# A minibinder interface with an S4 domain-containing protein

The target is an RNA-binding S4 domain-containing protein from Gammaproteobacteria.

Target sequence: MAQNTNVTITGEYIELNKLLKFESLVDSGGHAKQVIADGLVFVNGEVATQTRKKIINGDVVEFNGEYLRIHAN

Starting minibinder: SEEEKIEKLVEEARKEGKELKVSPNFLLDNLILGLKAKDEKEKRKYFEFILEARGKEPKAKEFFLKVLEKFLEVIAPKSKILKEAIEEFRKR

The predicted pose of the binder on its target:
Amino acid sequence: MAQNTNVTITGEYIELNKLLKFESLVDSGGHAKQVIADGLVFVNGEVATQTRKKIINGDVVEFNGEYLRIHAN
Amino acid sequence: SEEEKIEKLVEEARKEGKELKVSPNFLLDNLILGLKAKDEKEKRKYFEFILEARGKEPKAKEFFLKVLEKFLEVIAPKSKILKEAIEEFRKR
């Protein structure tokens, strides 16, 4: 079973690459870009193709056996 | 056994998802936890997570519905709670 993490964002969105870095799932922005380009990141069950995809309230992001559930204030 | 049937359905779903570039993993994890939960409140909690994980694109939603309906038919055909969750999933 993969681990569920609740992530609270303070604005309307967070960019996917920054989310992965902020949650320490990748070591750098370049690493984030690489794993997204490799098709290893899923948003709401679909492969993410945009490095800076806007992630909003209610989204579920999956990478490397972890789920990030996104909540806005 | 029920466990063997679940394993086969999971394998089939992951294989098909790979071809579609859709990951059923969040759905499957919560579906299995809900099916194994003994308390109705706990079952509803896991099935509510399924409603959060639904794909926003038509292709992903259609695939997830197919997976849910297979689990209902093969694993838990008498589960009223799962049937209700599928109907809510379909509406959204």

Every structure and every effect on binding described here comes from computation rather than experiment.

## The second helix and the loop before it

When K21I, S23N, F26M and D29L enter the binder together, predicted affinity falls sharply, and the starting design is retained. Originally, the binder's loop residues K21 and S23 form backbone hydrogen bonds with target V47 and G45, and S23 also bonds to target E62. In the binder's second helix, F26 lies against target V60, Y67 and R69, while D29 hydrogen-bonds to Y67. The variant cannot be placed reliably on the target, and no single mutation can be blamed.

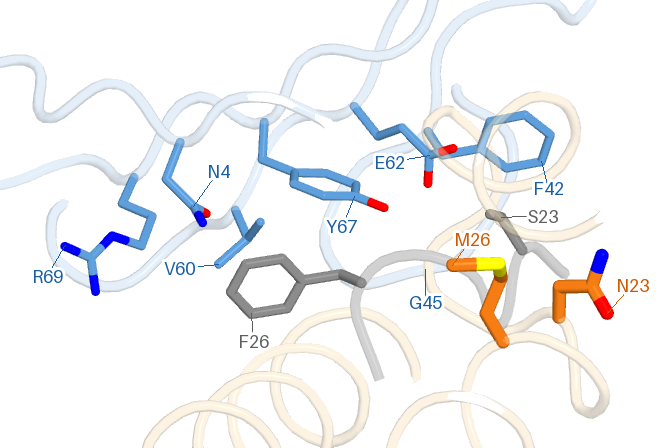
F26M and S23N, overlaid on the earlier pose near target F42, G45, V60, E62 and Y67, with old side chains gray, new ones orange and target residues blue. Only one of the repeated predictions is pictured each time, with dashes for its possible hydrogen bonds; the discussion ignores those that don't recur across predictions.

Made alone, F26V brings a predicted loss in complex formation. Valine still touches target Y67, but gives up the contacts with V60 and R69 and the backbone hydrogen bond to Y67. A short, branched side chain probably cannot cover this surface as a phenylalanine ring does.

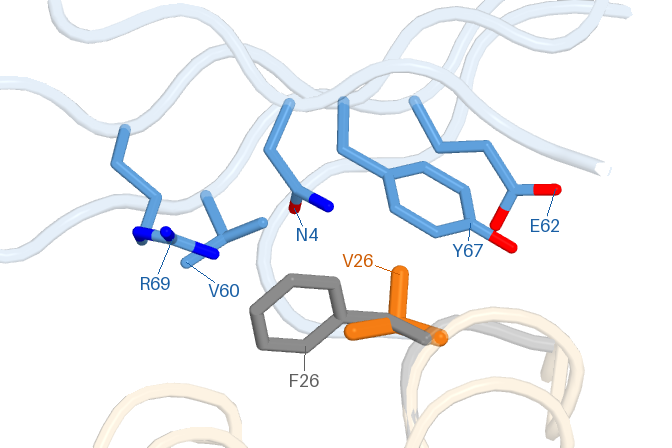
F26V beside target V60, Y67 and R69.

## The fourth helix and its preceding loop

A60G seems to hurt binding in the prediction. Alanine in the binder's fourth helix rests against target E46, whereas the glycine variant has no dependable pose. Glycine removes the contacting methyl group and tends to loosen helices, and either effect could contribute.

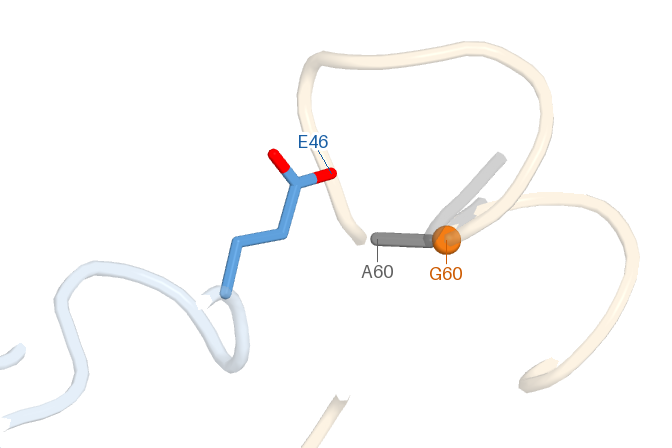
A60G beside target E46.

With F64L in the same helix, predicted affinity drops steeply. The original ring lies over target G45, and the leucine variant finds no convincing placement. Glycine leaves its backbone exposed, a surface that a flat ring may cover better than a branched chain. The starting design remains the best design so far.

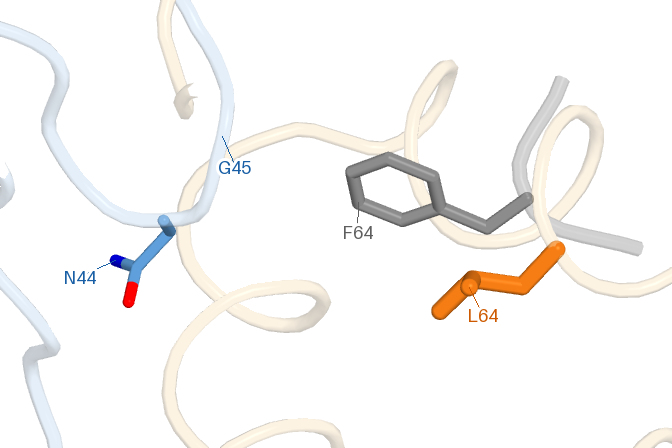
F64L, overlaid on the earlier pose beside target N44 and G45.

The computed consequence of A53E is little or no change, and it is not kept. Alanine in this binder loop only grazes target N44 and V60. Glutamate reaches N44 and hydrogen-bonds to the backbone of G45, but the cost of drawing a charged group out of water may cancel the benefit.

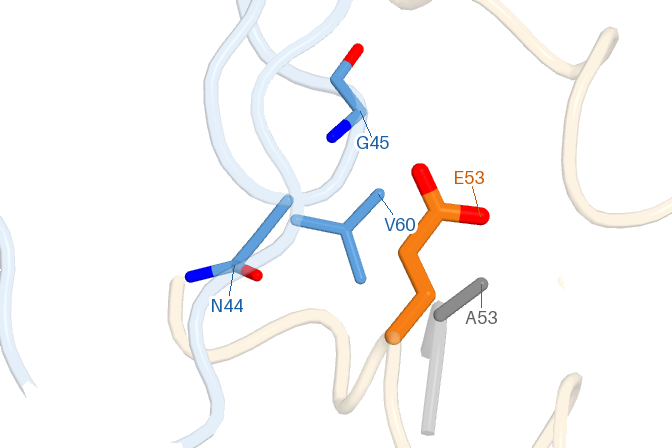
A53E among target N44, G45 and V60.

A53L appears to help predicted binding greatly and gives the best design so far. Leucine also settles against target N44. Elsewhere, binder K56 gains a hydrogen bond to the backbone of target G58, while binder N25 loses its packing against target Y67. The comparison with glutamate suggests that this space rewards added bulk when it is nonpolar.

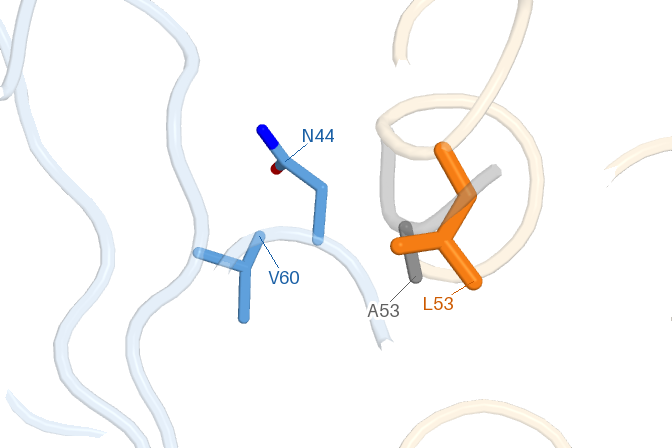
A53L beside target N44 and V60.

## The loops and the third helix

Adding K21S, V22G, E52Y and K56M to that design lowers predicted affinity severely, so the set is discarded. Beforehand, binder K21 and V22 meet target V47 and G45, E52 in the third helix forms a salt bridge with target R69, and K56 contacts target N44 and G58. No reliable complex emerges afterwards. Losing the charge pair and loosening a loop with glycine are both plausible causes, but this step cannot separate them.

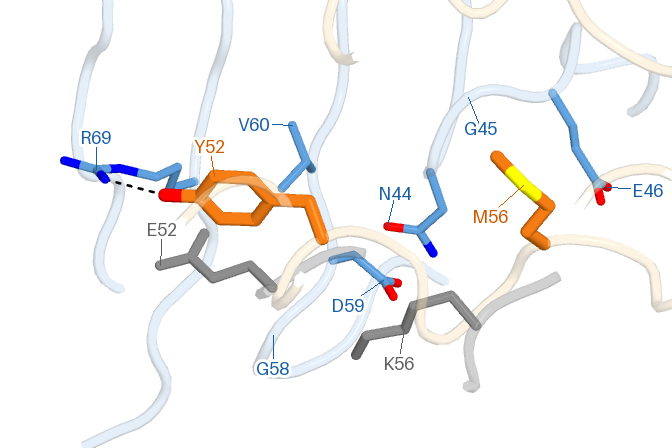
E52Y and K56M near target N44, G58, D59 and R69.

For K21G, V22L, F49Y and G55P together, the prediction is a gain, and all four are carried forward. Binder G21 keeps the hydrogen bond to target V47, which needs only backbone atoms. L22 lies against target E46, where valine touched G45, and Y49 in the third helix preserves the packing against target R69. P55 brushes target N44 and E46, where glycine had no lasting contact.

The neighbors shift too. Binder K56 leaves target N44 and G58 and, along with binder E57, forms a backbone hydrogen bond to target E46. Binder N25 regains its packing on target Y67, while F26 loses touch with target R69. Proline may stiffen the loop in a useful shape, but the credit belongs to the set as a whole.

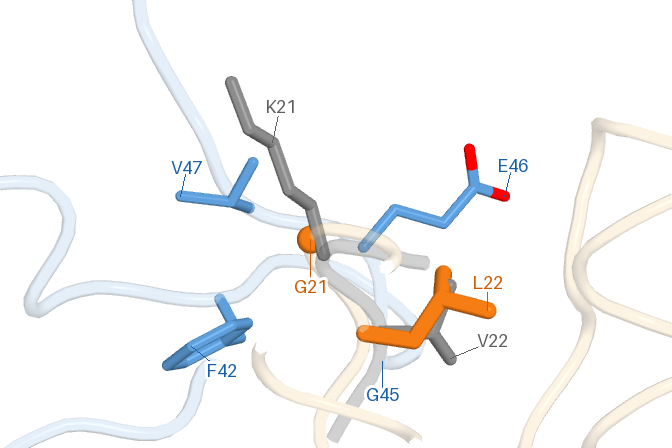
K21G and V22L beside target F42, G45, E46 and V47.

## Contacts around target E46, E62 and Y67

N25A seems to weaken modelled binding and is not adopted. In the binder's second helix, alanine retains both the packing and the backbone hydrogen bond with target Y67, but cannot replace the asparagine's bond to target E62. The amide's pairing with that carboxylate therefore appears to matter.

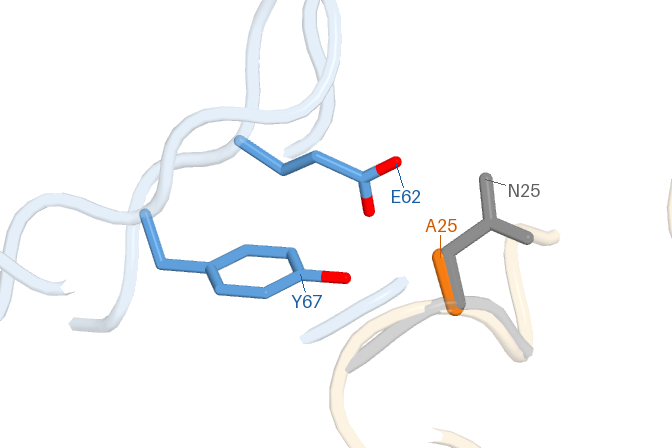
N25A beside target E62 and Y67.

When L22K, F26L, E52W and A60Y are combined, predicted affinity falls a long way. The binder's L22 and A60 had touched target E46, F26 had covered V60 and Y67, and E52 had paired with R69. The variant has no trustworthy pose. Two large rings might crowd the interface, although a lost charge pair or lost packing could equally be responsible.

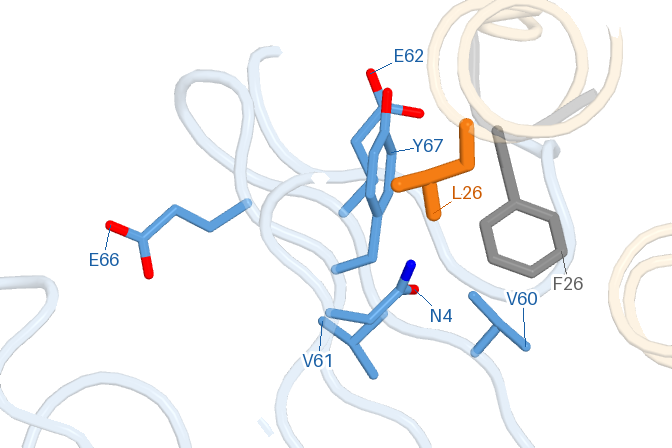
F26L, overlaid on the earlier pose near target V60, E62 and Y67.

L22I results in a predicted loss, and leucine stays. In the binder's loop, leucine sits against target E46, whereas isoleucine only skims F42 and G45. The two are equal in size, so shape is the likely difference: isoleucine branches closer to the backbone.

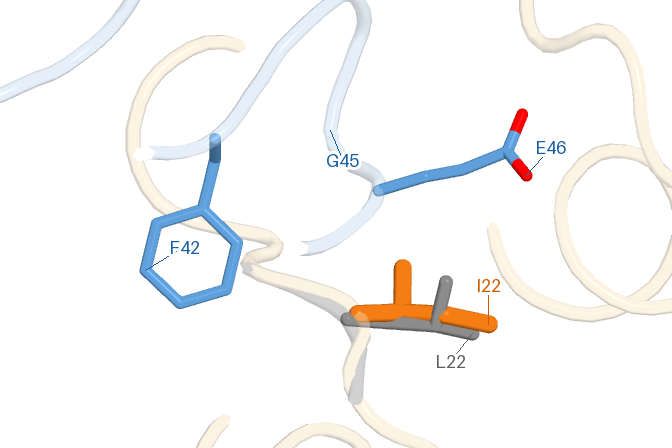
L22I beside target F42, G45 and E46.

## Around the target's N-terminus

Y46F seems not to matter for predicted binding and is not taken up. Neither ring at this position in the binder's third helix makes a persistent target contact, so the hydroxyl has no evident role at the interface.

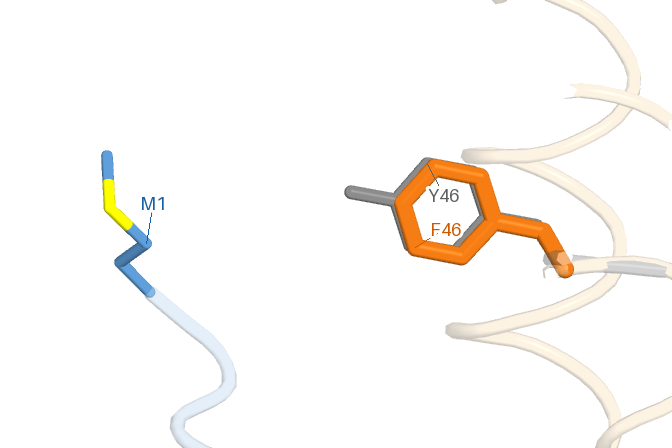
Binder mutation Y46F, shown with target M1.

With D29Q in the binder's second helix, predicted affinity declines. Glutamine touches target A2 and Y67 but lacks the aspartate's hydrogen bond to Y67, and binder N25 also loses its backbone bond to that residue. The shorter, charged aspartate, which is retained, probably fits this hydrogen-bonding arrangement better.

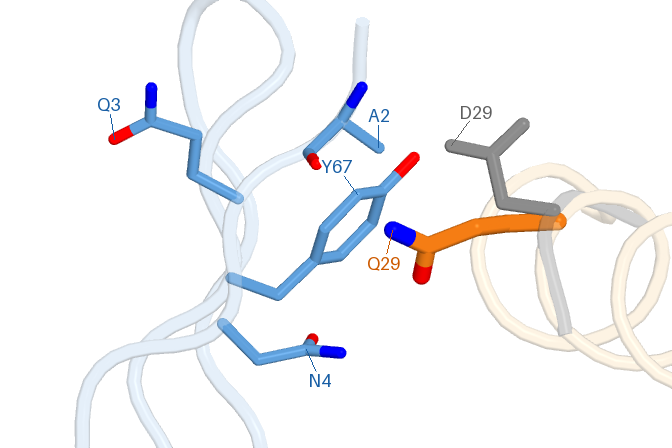
D29Q beside target A2, Q3, N4 and Y67.

Y46Q makes no real difference to computed complex formation and is also left out. Like tyrosine, glutamine has no steady contact with the target. Even the ring seems dispensable for the interface at this binder position.

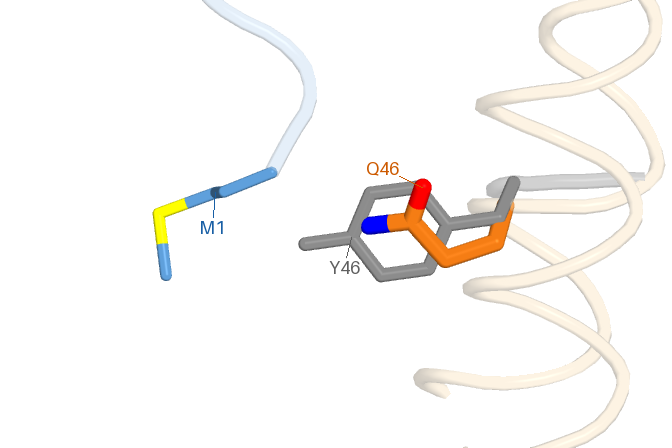
Binder mutation Y46Q, shown with target M1.

## The second helix along the target's strands and N-terminus

F26I appears to harm predicted binding severely. Isoleucine still meets target V60 and Y67 and even forms a backbone hydrogen bond to Y67, while binder N25 loses its packing on that residue. These contacts do not explain so large a loss. As with valine, a branched aliphatic group may be a poor substitute for the flat ring.

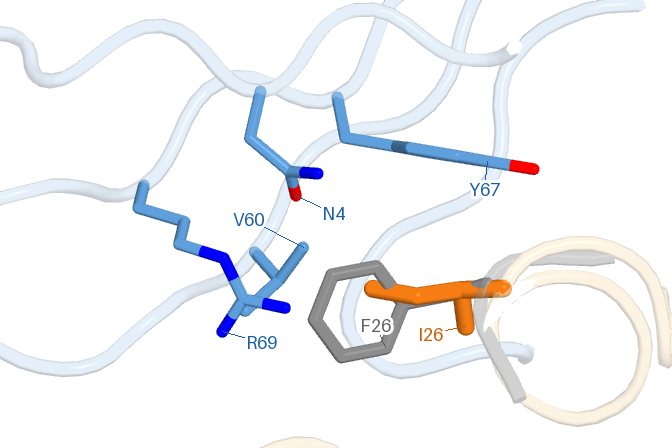
F26I beside target V60, Y67 and R69.

When F26K is introduced instead, predicted affinity again falls steeply. The complex can no longer be modelled with confidence. Lysine puts a flexible, charged chain where a ring had covered target V60 and Y67, which is likely a poor match for that largely nonpolar patch.

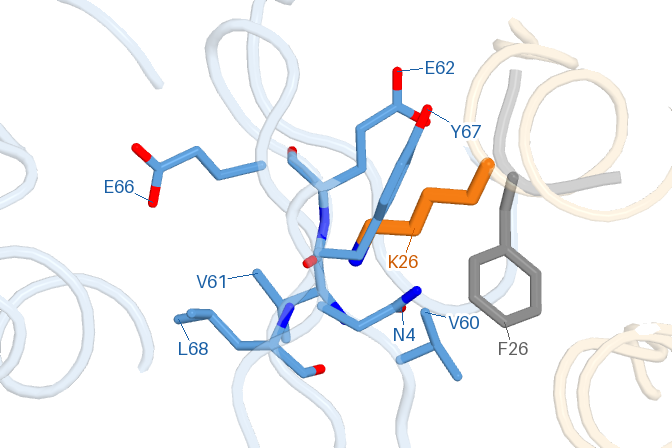
F26K, overlaid on the earlier pose near target V60, E62 and Y67.

The combination of N25V, F26V, E52Q and F64Y yields a large predicted loss, leaving the best design so far unchanged. Binder V25 touches target E62 and Y67 without the asparagine's hydrogen bonds, and V26 still meets V60 and Y67. Q52 reduces the salt bridge with target R69 to a hydrogen bond, while Y64 bonds to the backbone of target G45, where phenylalanine had packed. The changes at 25 and 26 echo earlier losses, but each mutation's share is unknown.

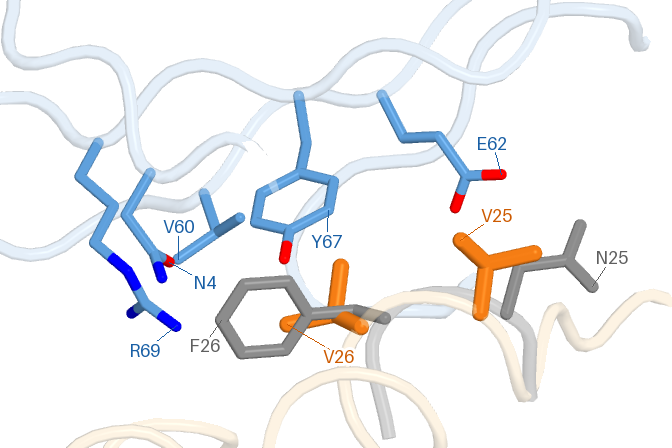
F26V and N25V beside target V60, E62 and Y67.

L33S seems to help binding in the model and is kept. Like leucine, serine in the binder's second helix touches target M1, but its hydroxyl can also form a hydrogen bond, and a new one appears with the backbone of target A2. Binder N25 additionally packs against target E62. The exposed backbone at the target's N-terminus apparently suits a small polar partner.

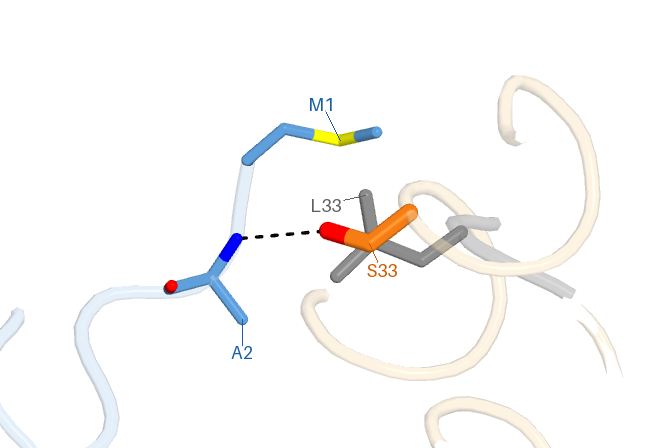
L33S beside target M1 and A2.

## The interface as a whole

The best design overall carries K21G, V22L, L33S, F49Y, A53L and G55P. It is predicted to bind far better than the starting design, with a confidently modelled interface.

Final minibinder: SEEEKIEKLVEEARKEGKELGLSPNFLLDNLISGLKAKDEKEKRKYFEYILELRPKEPKAKEFFLKVLEKFLEVIAPKSKILKEAIEEFRKR

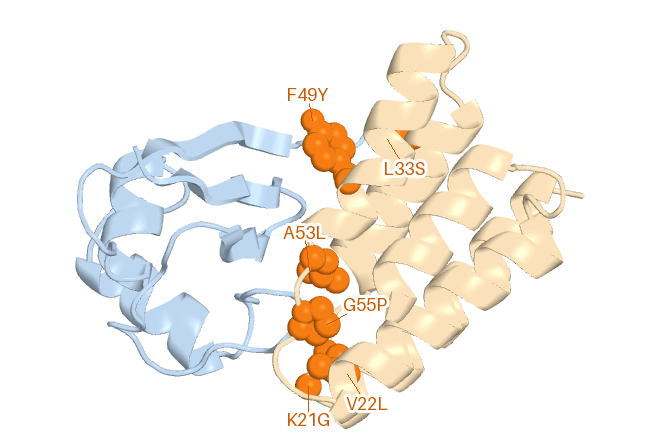
The final complex, with the target pale blue, the binder pale orange and side chains that differ from the start as orange spheres.

Along the target's strands, the predictions favor phenylalanine at binder position 26 over V60 and Y67, with asparagine at 25 and aspartate at 29 hydrogen-bonding to E62 and Y67. Binder S23 also bonds to E62, and binder Y49 and E52 meet target R69, though none of these three is tested alone. At the target's N-terminus, serine at 33 is preferred to leucine.

Around the target's loop from N44 to V47, the predictions favor leucine at binder positions 53 and 22, alanine at 60 and phenylalanine at 64, supported by backbone hydrogen bonds from positions 21, 23, 56 and 57. Binder position 46 tolerates both substitutions tried.

The predictions argue against branched or charged replacements for binder F26, removing the polar side chain at 25, glutamine at 29, isoleucine at 22, glycine at 60 and leucine at 64.